Editing an antibody Fv against an Oscillospiraceae topoisomerase

The target is a topoisomerase from Oscillospiraceae, possibly a single domain of it: MIDRRYNSGEQFVMYSKEEIEAARNTDMVRFLEQHEGFSFKSSDGWLICNEHDSLKINPDRYTWHWYSRNLFGKGAIDWLCKVNGYGFKDAVARLIMRGGEGI

The starting antibody Fv has these heavy and light chains: VH: QVQLVQSGAEVKKPGASVKVSCKASGYFLTGPELHWVRQAPGQGLEWMGYINLLRNYIKYNEKFKGKATMTSDTSASTAYMELSSLRSDDTAVYYCARESLYEYSMAYWGQGTTVTVSS VL: DIVMTQSPSTLSASVGDRVTITCKASQSILNFLAWYQQKPGKAPKLLISDASTLESGVPSRFSGSGSGTEFTLTISSLQPDDFATYFCQQDFITPFTFGQGTKLEIK

A model of the two together, with the target as the first chain:
């Protein structure tokens, strides 16, 4: 998934397995609260963003779907790449340097 | 290179229990989700649940709550699944499977453990 | 639970044929669908993740497409090694359910 986008011209950066695991296991809700300033409420097993009611998160695996923007993904790496335009290298770096609490 | 090596085949009587092991090598167990999947003879695949030790989180398929118990021993890089109160319809091959670091799909599979329950 | 329905249940084809297997979900699963190949006596092998992402080491004759509720696995030129059973699986909402399988028989 993410690797295919970064094979399209980005300079390759090697991360350790531990670093990628840490980024992958980022607490998505805490990340979005801190990074985007969003807040969430629970409804019918989903987390619904208060600021954008078409944004839903499945808390089991942190899959997310932003219906009004037709964007979706799995976890914080996908969010940074698809919503915020980060390259994979920069997304991982962002998560392990600051947004990696809960790791 | 992730390798998952499972314990050997078991033959059990109804009412007994069995504990299947899944030993990981070449990769730390507490990373991506580790799944358990079963396949009854001549049948399709059925997801039983997963464990994520980093998040301290286990998710069971409701069908197997009370039947299956998932645990791990991180010092031994080994995950376990115990099946209790065995019945003949628990006869199946049981697989452990692990997601890769980049993919959320089950990229690495153990060889399977055949559990046969007969009287 | 999301029901995954594959068609056909059994497919016979010759080496060199283009083969298509269909998987339908009982509700939208976005693109959160994987395809697996299983040969007799062996564990499943992941072919495709996220509906269309080919796994490393999988031959390029395999491809996947679709989103929402309808997905396809295509083998562009069937090889003898492709004799197997194929399963789709959704990983959108637990329990992560599999299709019933499609047995591909090579004539």
């Amino acid at each position: 998934m993410i690797d295919r986008r970064y094979n399209s011209g980005e300079q390759f950066v090697m991360y350790s397995k531990e670093e990628i695991e840490a980024a992958r296991n980022t607490d998505m809700v805490r990340f979005l609260e801190q990074h985007e300033g969003f807040s969430f409420k629970s409804s019918d097993g989903w987390l619904i963003c208060n600021e954008h009611d078409s944004l839903k998160i499945n808390p089991d695996r942190y899959t997310w779907h932003w219906y009004s923007r037709n964007l979706f993904g799995k976890g914080a790496i996908d969010w940074l790449c698809k919503v915020n335009g980060y390259g994979f290298k920069d997304a991982v770096a962002r998560l392990i340097m600051r947004g990696g609490e809960g790791i | 290179q992730v390798q998952l090596v499972q314990s050997g085949a078991e033959v059990k009587k109804p009412g007994a229990s069995v504990k299947v092991s899944c030993k990981a090598s070449g990769y730390f167990l507490t990373g991506p989700e580790l799944h358990w999947v079963r396949q009854a003879p001549g049948q399709g695949l059925e997801w039983m649940g997963y464990i994520n030790l980093l998040r301290n989180y286990i998710k069971y398929n409701e069908k197997f709550k009370g039947k299956a118990t998932m645990t791990s021993d991180t010092s031994a890089s080994t995950a376990y699944m115990e099946l209790s109160s065995l019945r003949s319809d628990d006869t199946a091959v049981y697989y452990c499977a692990r997601e890769s670091l980049y993919e959320y799909s089950m990229a690495y599979w153990g060889q399977g453990t055949t559990v046969t329950v007969s009287s | 639970d999301i029901v995954m329905t594959q068609s056909p249940s059994t497919l016979s084809a010759s080496v060199g044929d283009r083969v298509t297997i269909t998987c339908k979900a009982s509700q939208s699963i976005l693109n959160f669908l994987a395809w697996y190949q299983q040969k007799p006596g062996k564990a499943p092998k992941l072919l495709i993740s996220d509906a269309s992402t080919l796994e490393s080491g999988v031959p390029s004759r395999f491809s996947g497409s679709g989103s929402g509720t309808e997905f396809t696995l295509t083998i562009s030129s069937l090889q003898p090694d492709d004799f197997a059973t194929y399963f789709c699986q959704q990983d959108f909402i637990t329990p992560f359910t599999f299709g019933q399988g499609t047995k591909l028989e090579i004539k």

The site spans target helices (including K17, I20, E21, R24 and N25), strands (including W46, T63, H65, F72 and K74) and the loop from P59 to R61. Binder residues are labelled heavy or light, and unlabelled residues are the target's. Numbering runs sequentially along each chain, without an antibody scheme.

Every structure and binding effect described here is computed, not measured. Each variant is built on the best design so far, called the reference, and compared with it.

Heavy Y57 hydrogen bonds to target D60. What does heavy Y57K do?

Result: Predicted affinity rises, and the edit enters the reference. The lysine forms a salt bridge with D60, suggesting that a positive charge suits this acidic loop residue better than a hydroxyl does.

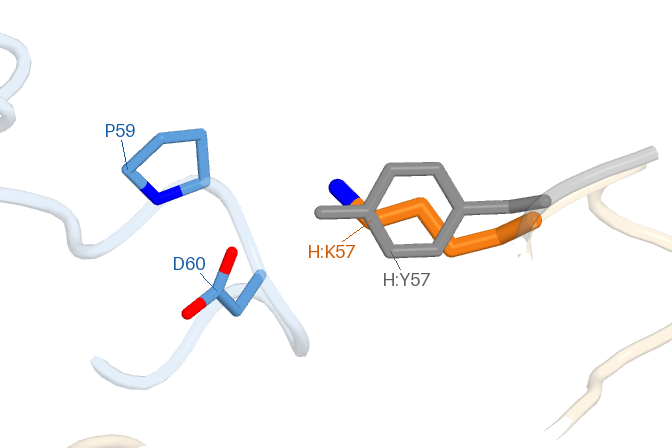
Heavy Y57K beside target P59 and D60, with the old side chain gray, the new one orange and target residues blue. Throughout, dashed lines are the polar contacts of just the one model drawn; the text counts only contacts that most of the models share.

Heavy E33 pairs with R24 and touches R61, heavy L54 lies against E21 and N25, and light N31 meets F72. How do heavy E33D, heavy L54G and light N31D fare together?

Result: Computed binding is about level, and the reference stays. Heavy D33 pairs with R61, light D31 still meets F72, and the glycine only grazes N25. A new backbone hydrogen bond from heavy T30 to E21 may offset the lost packing.

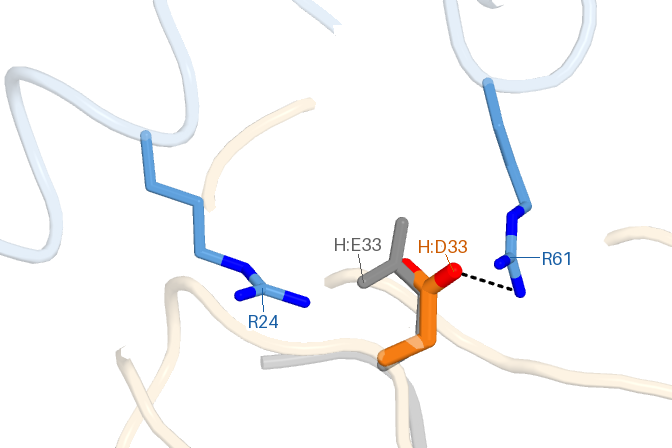
Heavy E33D with target R24 and R61.

Heavy G26 has no stable contact, heavy F28 grazes K17, and light L30 rests on H65 and F72. What follows from heavy G26N, heavy F28Y and light L30I?

Result: Predicted affinity is far lower. The edited residues' contacts hardly change, although heavy E33 loses its salt bridge to R24. The contacts do not explain so large a drop.

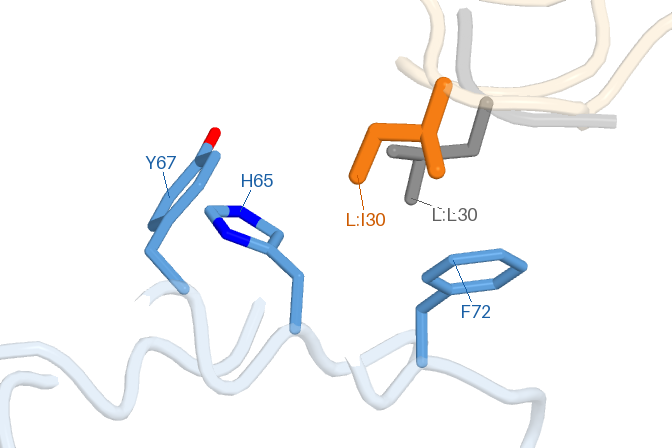
Light L30I with target H65, Y67 and F72.

In CDR-H1, heavy L29 makes no lasting contact, heavy T30 brushes E21, and heavy P32 sits against it. What happens with heavy L29A, T30P and P32L?

Result: Computed binding goes up, and all three edits are carried forward. Heavy L32 lies against R24, heavy Y27 gains a hydrogen bond to E21, and heavy E33 switches its salt bridge from R24 to R61, while some backbone bonds to R24 disappear. Leucine may suit the arginine's hydrocarbon stem, but no single edit can be credited.

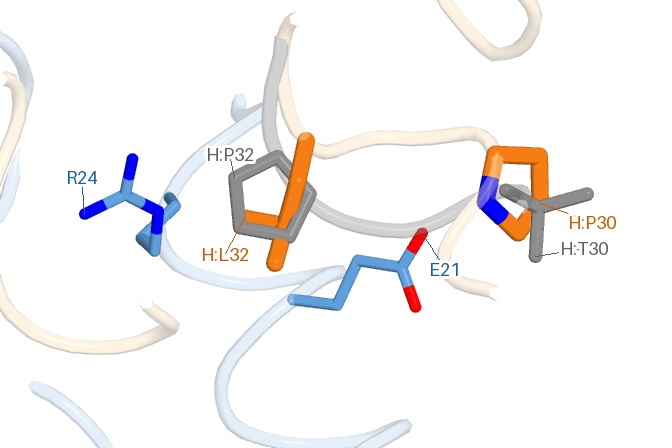
Heavy P32L and T30P with target E21 and R24.

Heavy R55 touches N25 and Y62 and bonds to the backbone of P59 and D60, while heavy K57 pairs with D60. How does the design respond to heavy R55Q and K57N?

Result: The pair is predicted to be harmful. The glutamine bonds to N25 and the asparagine to the D60 backbone, but the salt bridge is gone. Neutral amides seem poorer partners for this loop than long, positive side chains.

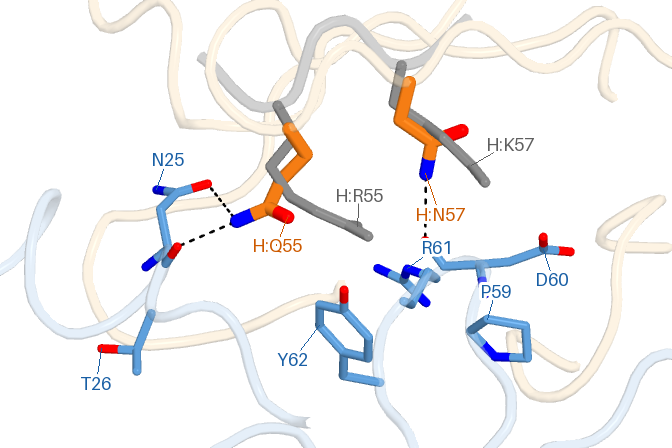
Heavy R55Q and K57N with target N25, P59, D60 and Y62.

Heavy E33 now forms a salt bridge with R61, and light E55 skims R4. What is the effect of heavy E33D with light E55Q?

Result: The edits are predicted to be harmless, with no gain, and are not kept. Aspartate still reaches R61, the glutamine has no stable contact, and light D91 loses its bonds to R61. Keeping the negative charge at heavy 33 may be enough.

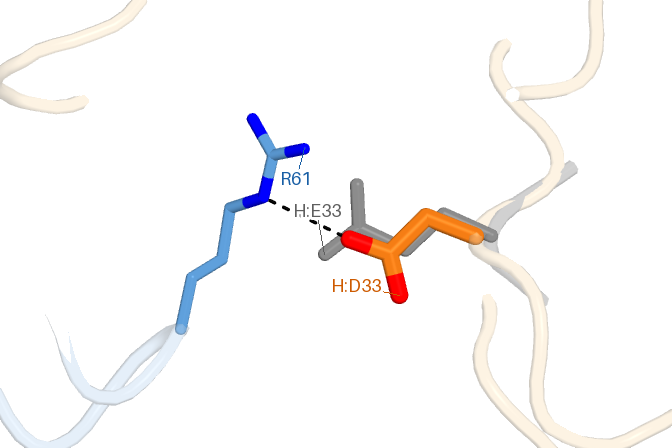
Heavy E33D with target R61.

Light F92, in CDR-L3, lies against W46. What if heavy E33D, at the R61 salt bridge, comes with light F92A instead?

Result: Predicted affinity falls. The aspartate again pairs with R61, but the alanine leaves W46 and only brushes N58 and T63. Since the previous variant tolerates heavy E33D with the same changes elsewhere, the missing ring is the likely cause.

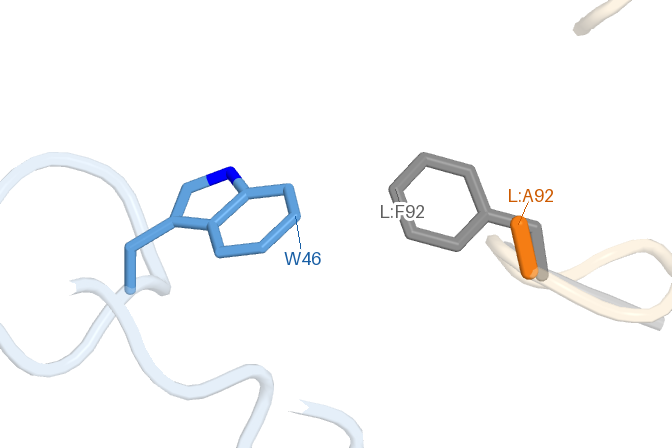
Light F92A with target W46.

Heavy L101, in CDR-H3, sits against K17, I20 and E21, and its backbone bonds to R24. What does heavy L101F change?

Result: Predicted affinity is about the same, so leucine stays. Phenylalanine makes the same contacts, suggesting that this helix face accepts either hydrophobic shape without rewarding extra bulk.

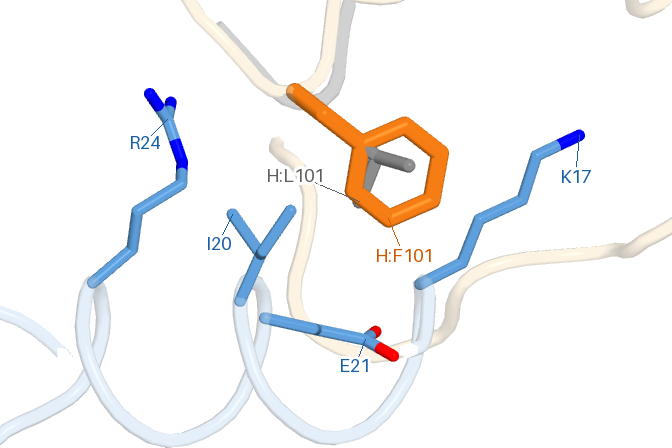
Heavy L101F with target K17, I20, E21 and R24.

Light L30 contacts the rings of H65 and F72. How does light L30K fare?

Result: Computed binding goes down. The lysine touches Y67 and F72 but leaves H65, and heavy E99 and heavy Y104 lose contacts with R61. A charged tip with no acidic partner probably fits this aromatic patch poorly.

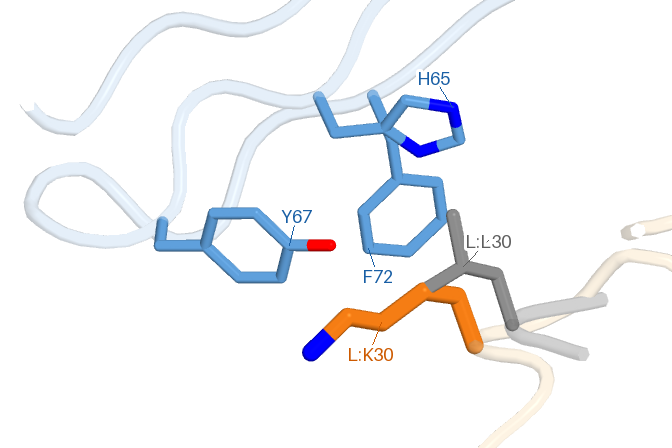
Light L30K with target H65, Y67 and F72.

Heavy Y27 lies on K17 and E18 and bonds to E21, heavy P30 grazes E21, and the backbone of heavy G31 bonds to E21 and N25. What comes of heavy Y27H, P30N and G31N?

Result: Predicted affinity falls sharply. The histidine scarcely reaches E18, heavy N30 has no lasting contact, and heavy N31 touches E21 without the glycine's backbone bonds. The loop's loss of hydrogen bonds to the helix is a plausible cause, though the edits cannot be separated.

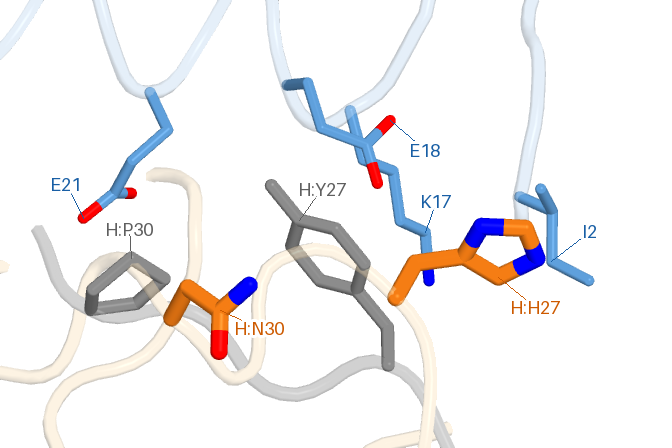
Heavy Y27H and P30N with target K17, E18 and E21.

Light F92 rests on W46, and light F96 on R61. What do light F92Y and F96L do together?

Result: The pair is predicted to be helpful and joins the reference. The tyrosine keeps W46 and adds packing and a backbone hydrogen bond with T63, while the leucine still meets R61. Heavy E33 and heavy E99 gain salt bridges to K74, as heavy E99 and heavy Y104 let go of R61. The benefit may come from the added strand contact or the rearranged charges, and from either edit.

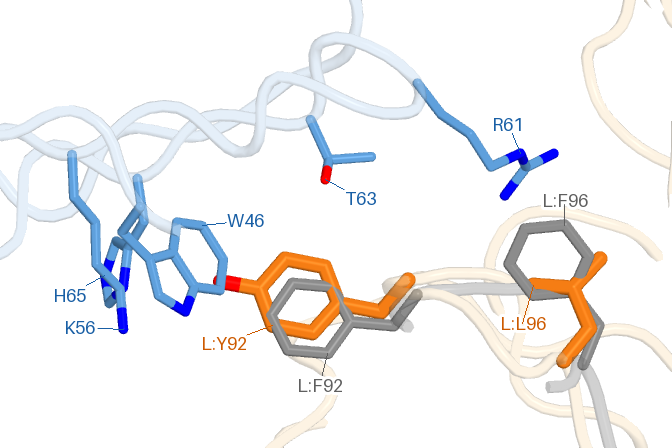
Light F92Y and F96L with target W46, R61 and T63.

Heavy Y102 sits against I20 and F88. What happens when heavy Y102F removes its hydroxyl?

Result: Computed binding holds steady, and tyrosine stays. Phenylalanine keeps both contacts and also reaches F12, so the ring appears to matter more than the hydroxyl on this hydrophobic patch.

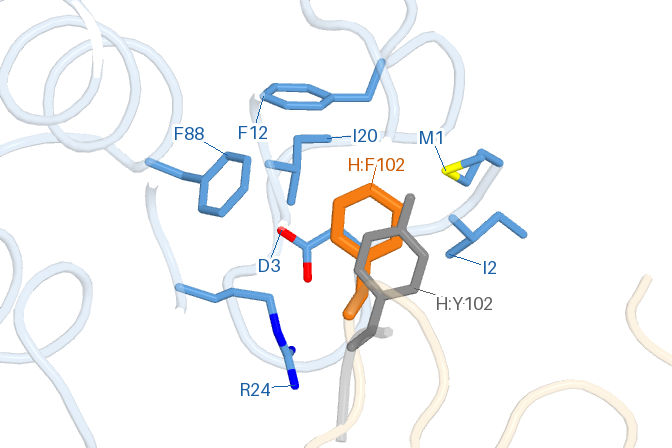
Heavy Y102F with target F12, I20 and F88.

Heavy E99 forms salt bridges with R24 and K74, and heavy S100 brushes R24. How do heavy E99Y and S100Q affect the design?

Result: Predicted affinity is lower. The tyrosine hydrogen bonds to R61 and K74 and the glutamine to E21, but the binder shifts position and heavy Y27 loses contacts with the helix. Neutral hydrogen bonds probably do not replace an acid among these basic residues, though either edit may drive the shift.

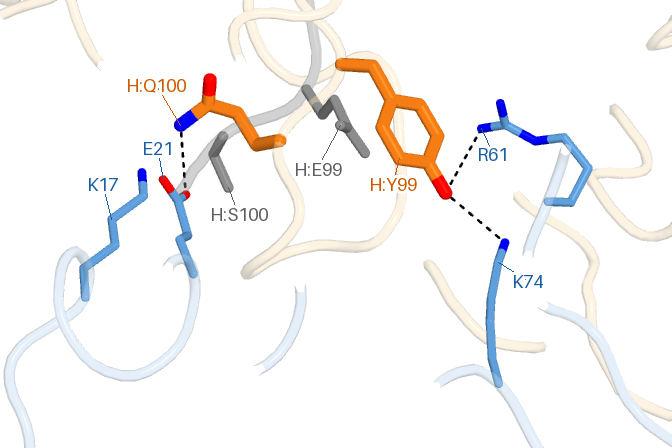
Heavy E99Y and S100Q with target E21, R61 and K74, the old binder overlaid on the new pose.

Heavy Y27 packs and bonds along K17, E18 and E21. Heavy Y50 bonds to the D60 backbone and touches R61, and heavy Y104 lies on R24 and K74. What about heavy Y27E, Y50F and Y104R?

Result: Predicted affinity barely moves, and the reference stands. The glutamate pairs with K17, the phenylalanine keeps only R61, and the arginine pairs with D78 but comes close to the like charge of R5. New salt bridges may balance the lost hydrogen bonds and that repulsion.

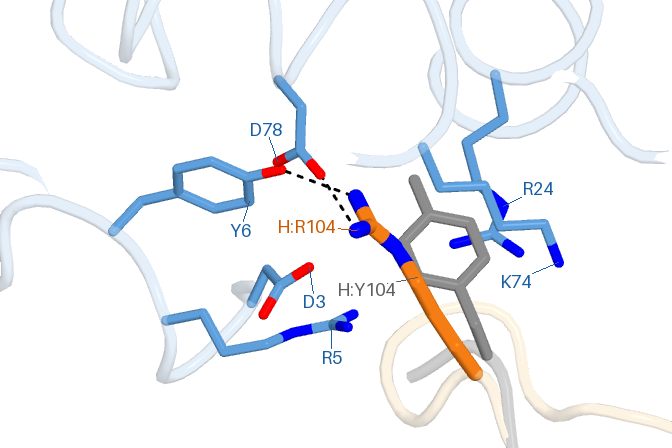
Heavy Y104R with target R5, R24, K74 and D78.

Heavy E33 pairs with both R61 and K74, while light S52 and light T53 have no stable contact. What do heavy E33D, light S52T and light T53N bring?

Result: They are predicted to be harmless but no improvement, and are not kept. Neither light edit engages the target. The aspartate keeps only R61, and heavy E99 moves from K74 to R61, suggesting that this charge network has several comparable arrangements.

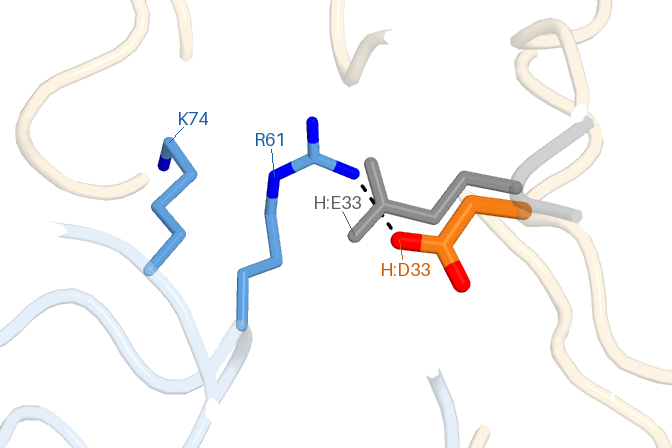
Heavy E33D with target R61 and K74.

Heavy K59 rests against D60. What does heavy K59N do there?

Result: Computed binding is essentially unchanged, so lysine stays. The asparagine hydrogen bonds to D60. Heavy K59 has no salt bridge in the reference, which may explain why its charge is dispensable.

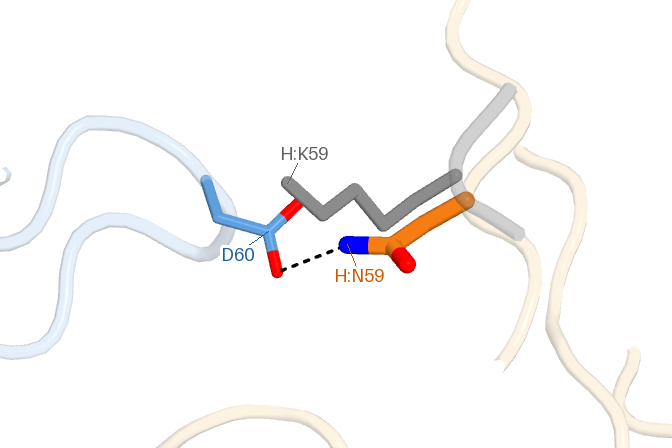
Heavy K59N with target D60.

Heavy E33 bridges R61 and K74, light E55 has no lasting contact, and light Y92 lies on W46 and T63. What follows from heavy E33P, light E55Q and light Y92A?

Result: Computed binding goes down steeply. The proline only grazes R24, the glutamine stays unengaged, and the alanine keeps the backbone bond to T63 but loses the packing. Removing the acid and removing the ring probably both cost something, in unknown shares.

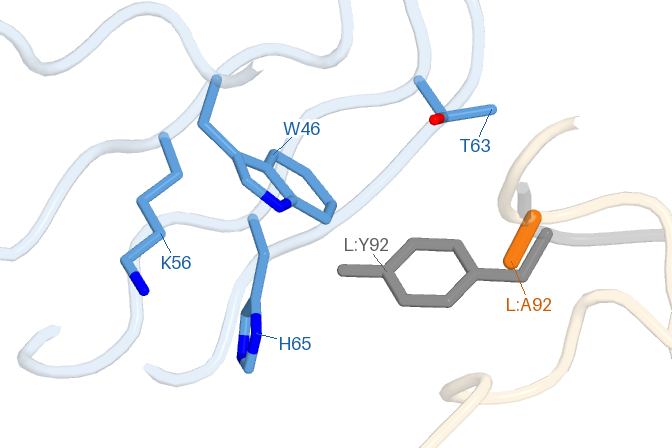
Light Y92A with target W46 and T63.

The best design overall carries heavy L29A, T30P, P32L and Y57K with light F92Y and F96L. Its predicted affinity is far higher than the starting design's, and its interface is modelled with confidence.

Its sequence is: VH: QVQLVQSGAEVKKPGASVKVSCKASGYFAPGLELHWVRQAPGQGLEWMGYINLLRNKIKYNEKFKGKATMTSDTSASTAYMELSSLRSDDTAVYYCARESLYEYSMAYWGQGTTVTVSS VL: DIVMTQSPSTLSASVGDRVTITCKASQSILNFLAWYQQKPGKAPKLLISDASTLESGVPSRFSGSGSGTEFTLTISSLQPDDFATYFCQQDYITPLTFGQGTKLEIK

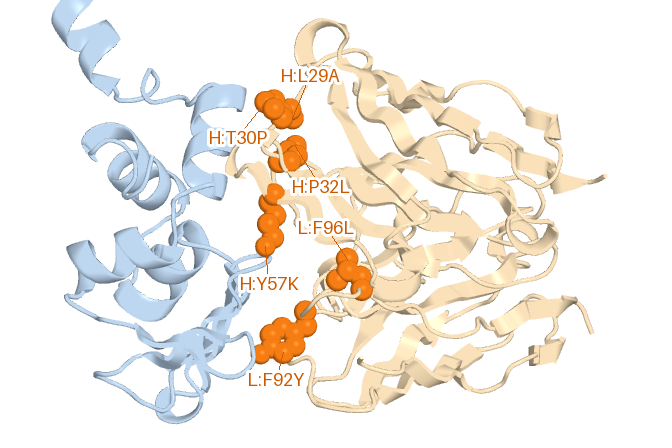
The whole final complex, with the target pale blue, the binder pale orange and side chains that differ from the start as orange spheres.

The predictions favor matching this target's charges locally. Target D60 and its loop suit positive side chains at heavy 57 and probably heavy 55, while heavy 59 can be neutral. The basic cluster of R24, R61 and K74 appears to want acids at heavy 33, either glutamate or aspartate, and at heavy 99, with light D91 also taking part.

Around these charges, the predictions favor hydrophobic packing: a ring at light 92 against W46, leucine at light 30 against H65 and F72, leucine or phenylalanine at heavy 101, and tyrosine or phenylalanine at heavy 102. Along the helix, the favored CDR-H1 places heavy L32 on R24 and makes hydrogen bonds through heavy Y27 and the backbone of heavy G31, although glutamate at heavy 27 is tolerated in one combination.

The predictions argue against alanine at light 92, lysine at light 30, and combinations that remove the acid at heavy 33 or 99 or both positive charges at heavy 55 and 57. The glycines at heavy 26 and 31 also deserve caution, since both variants that replace one have far lower predicted affinity, though each carries other edits as well.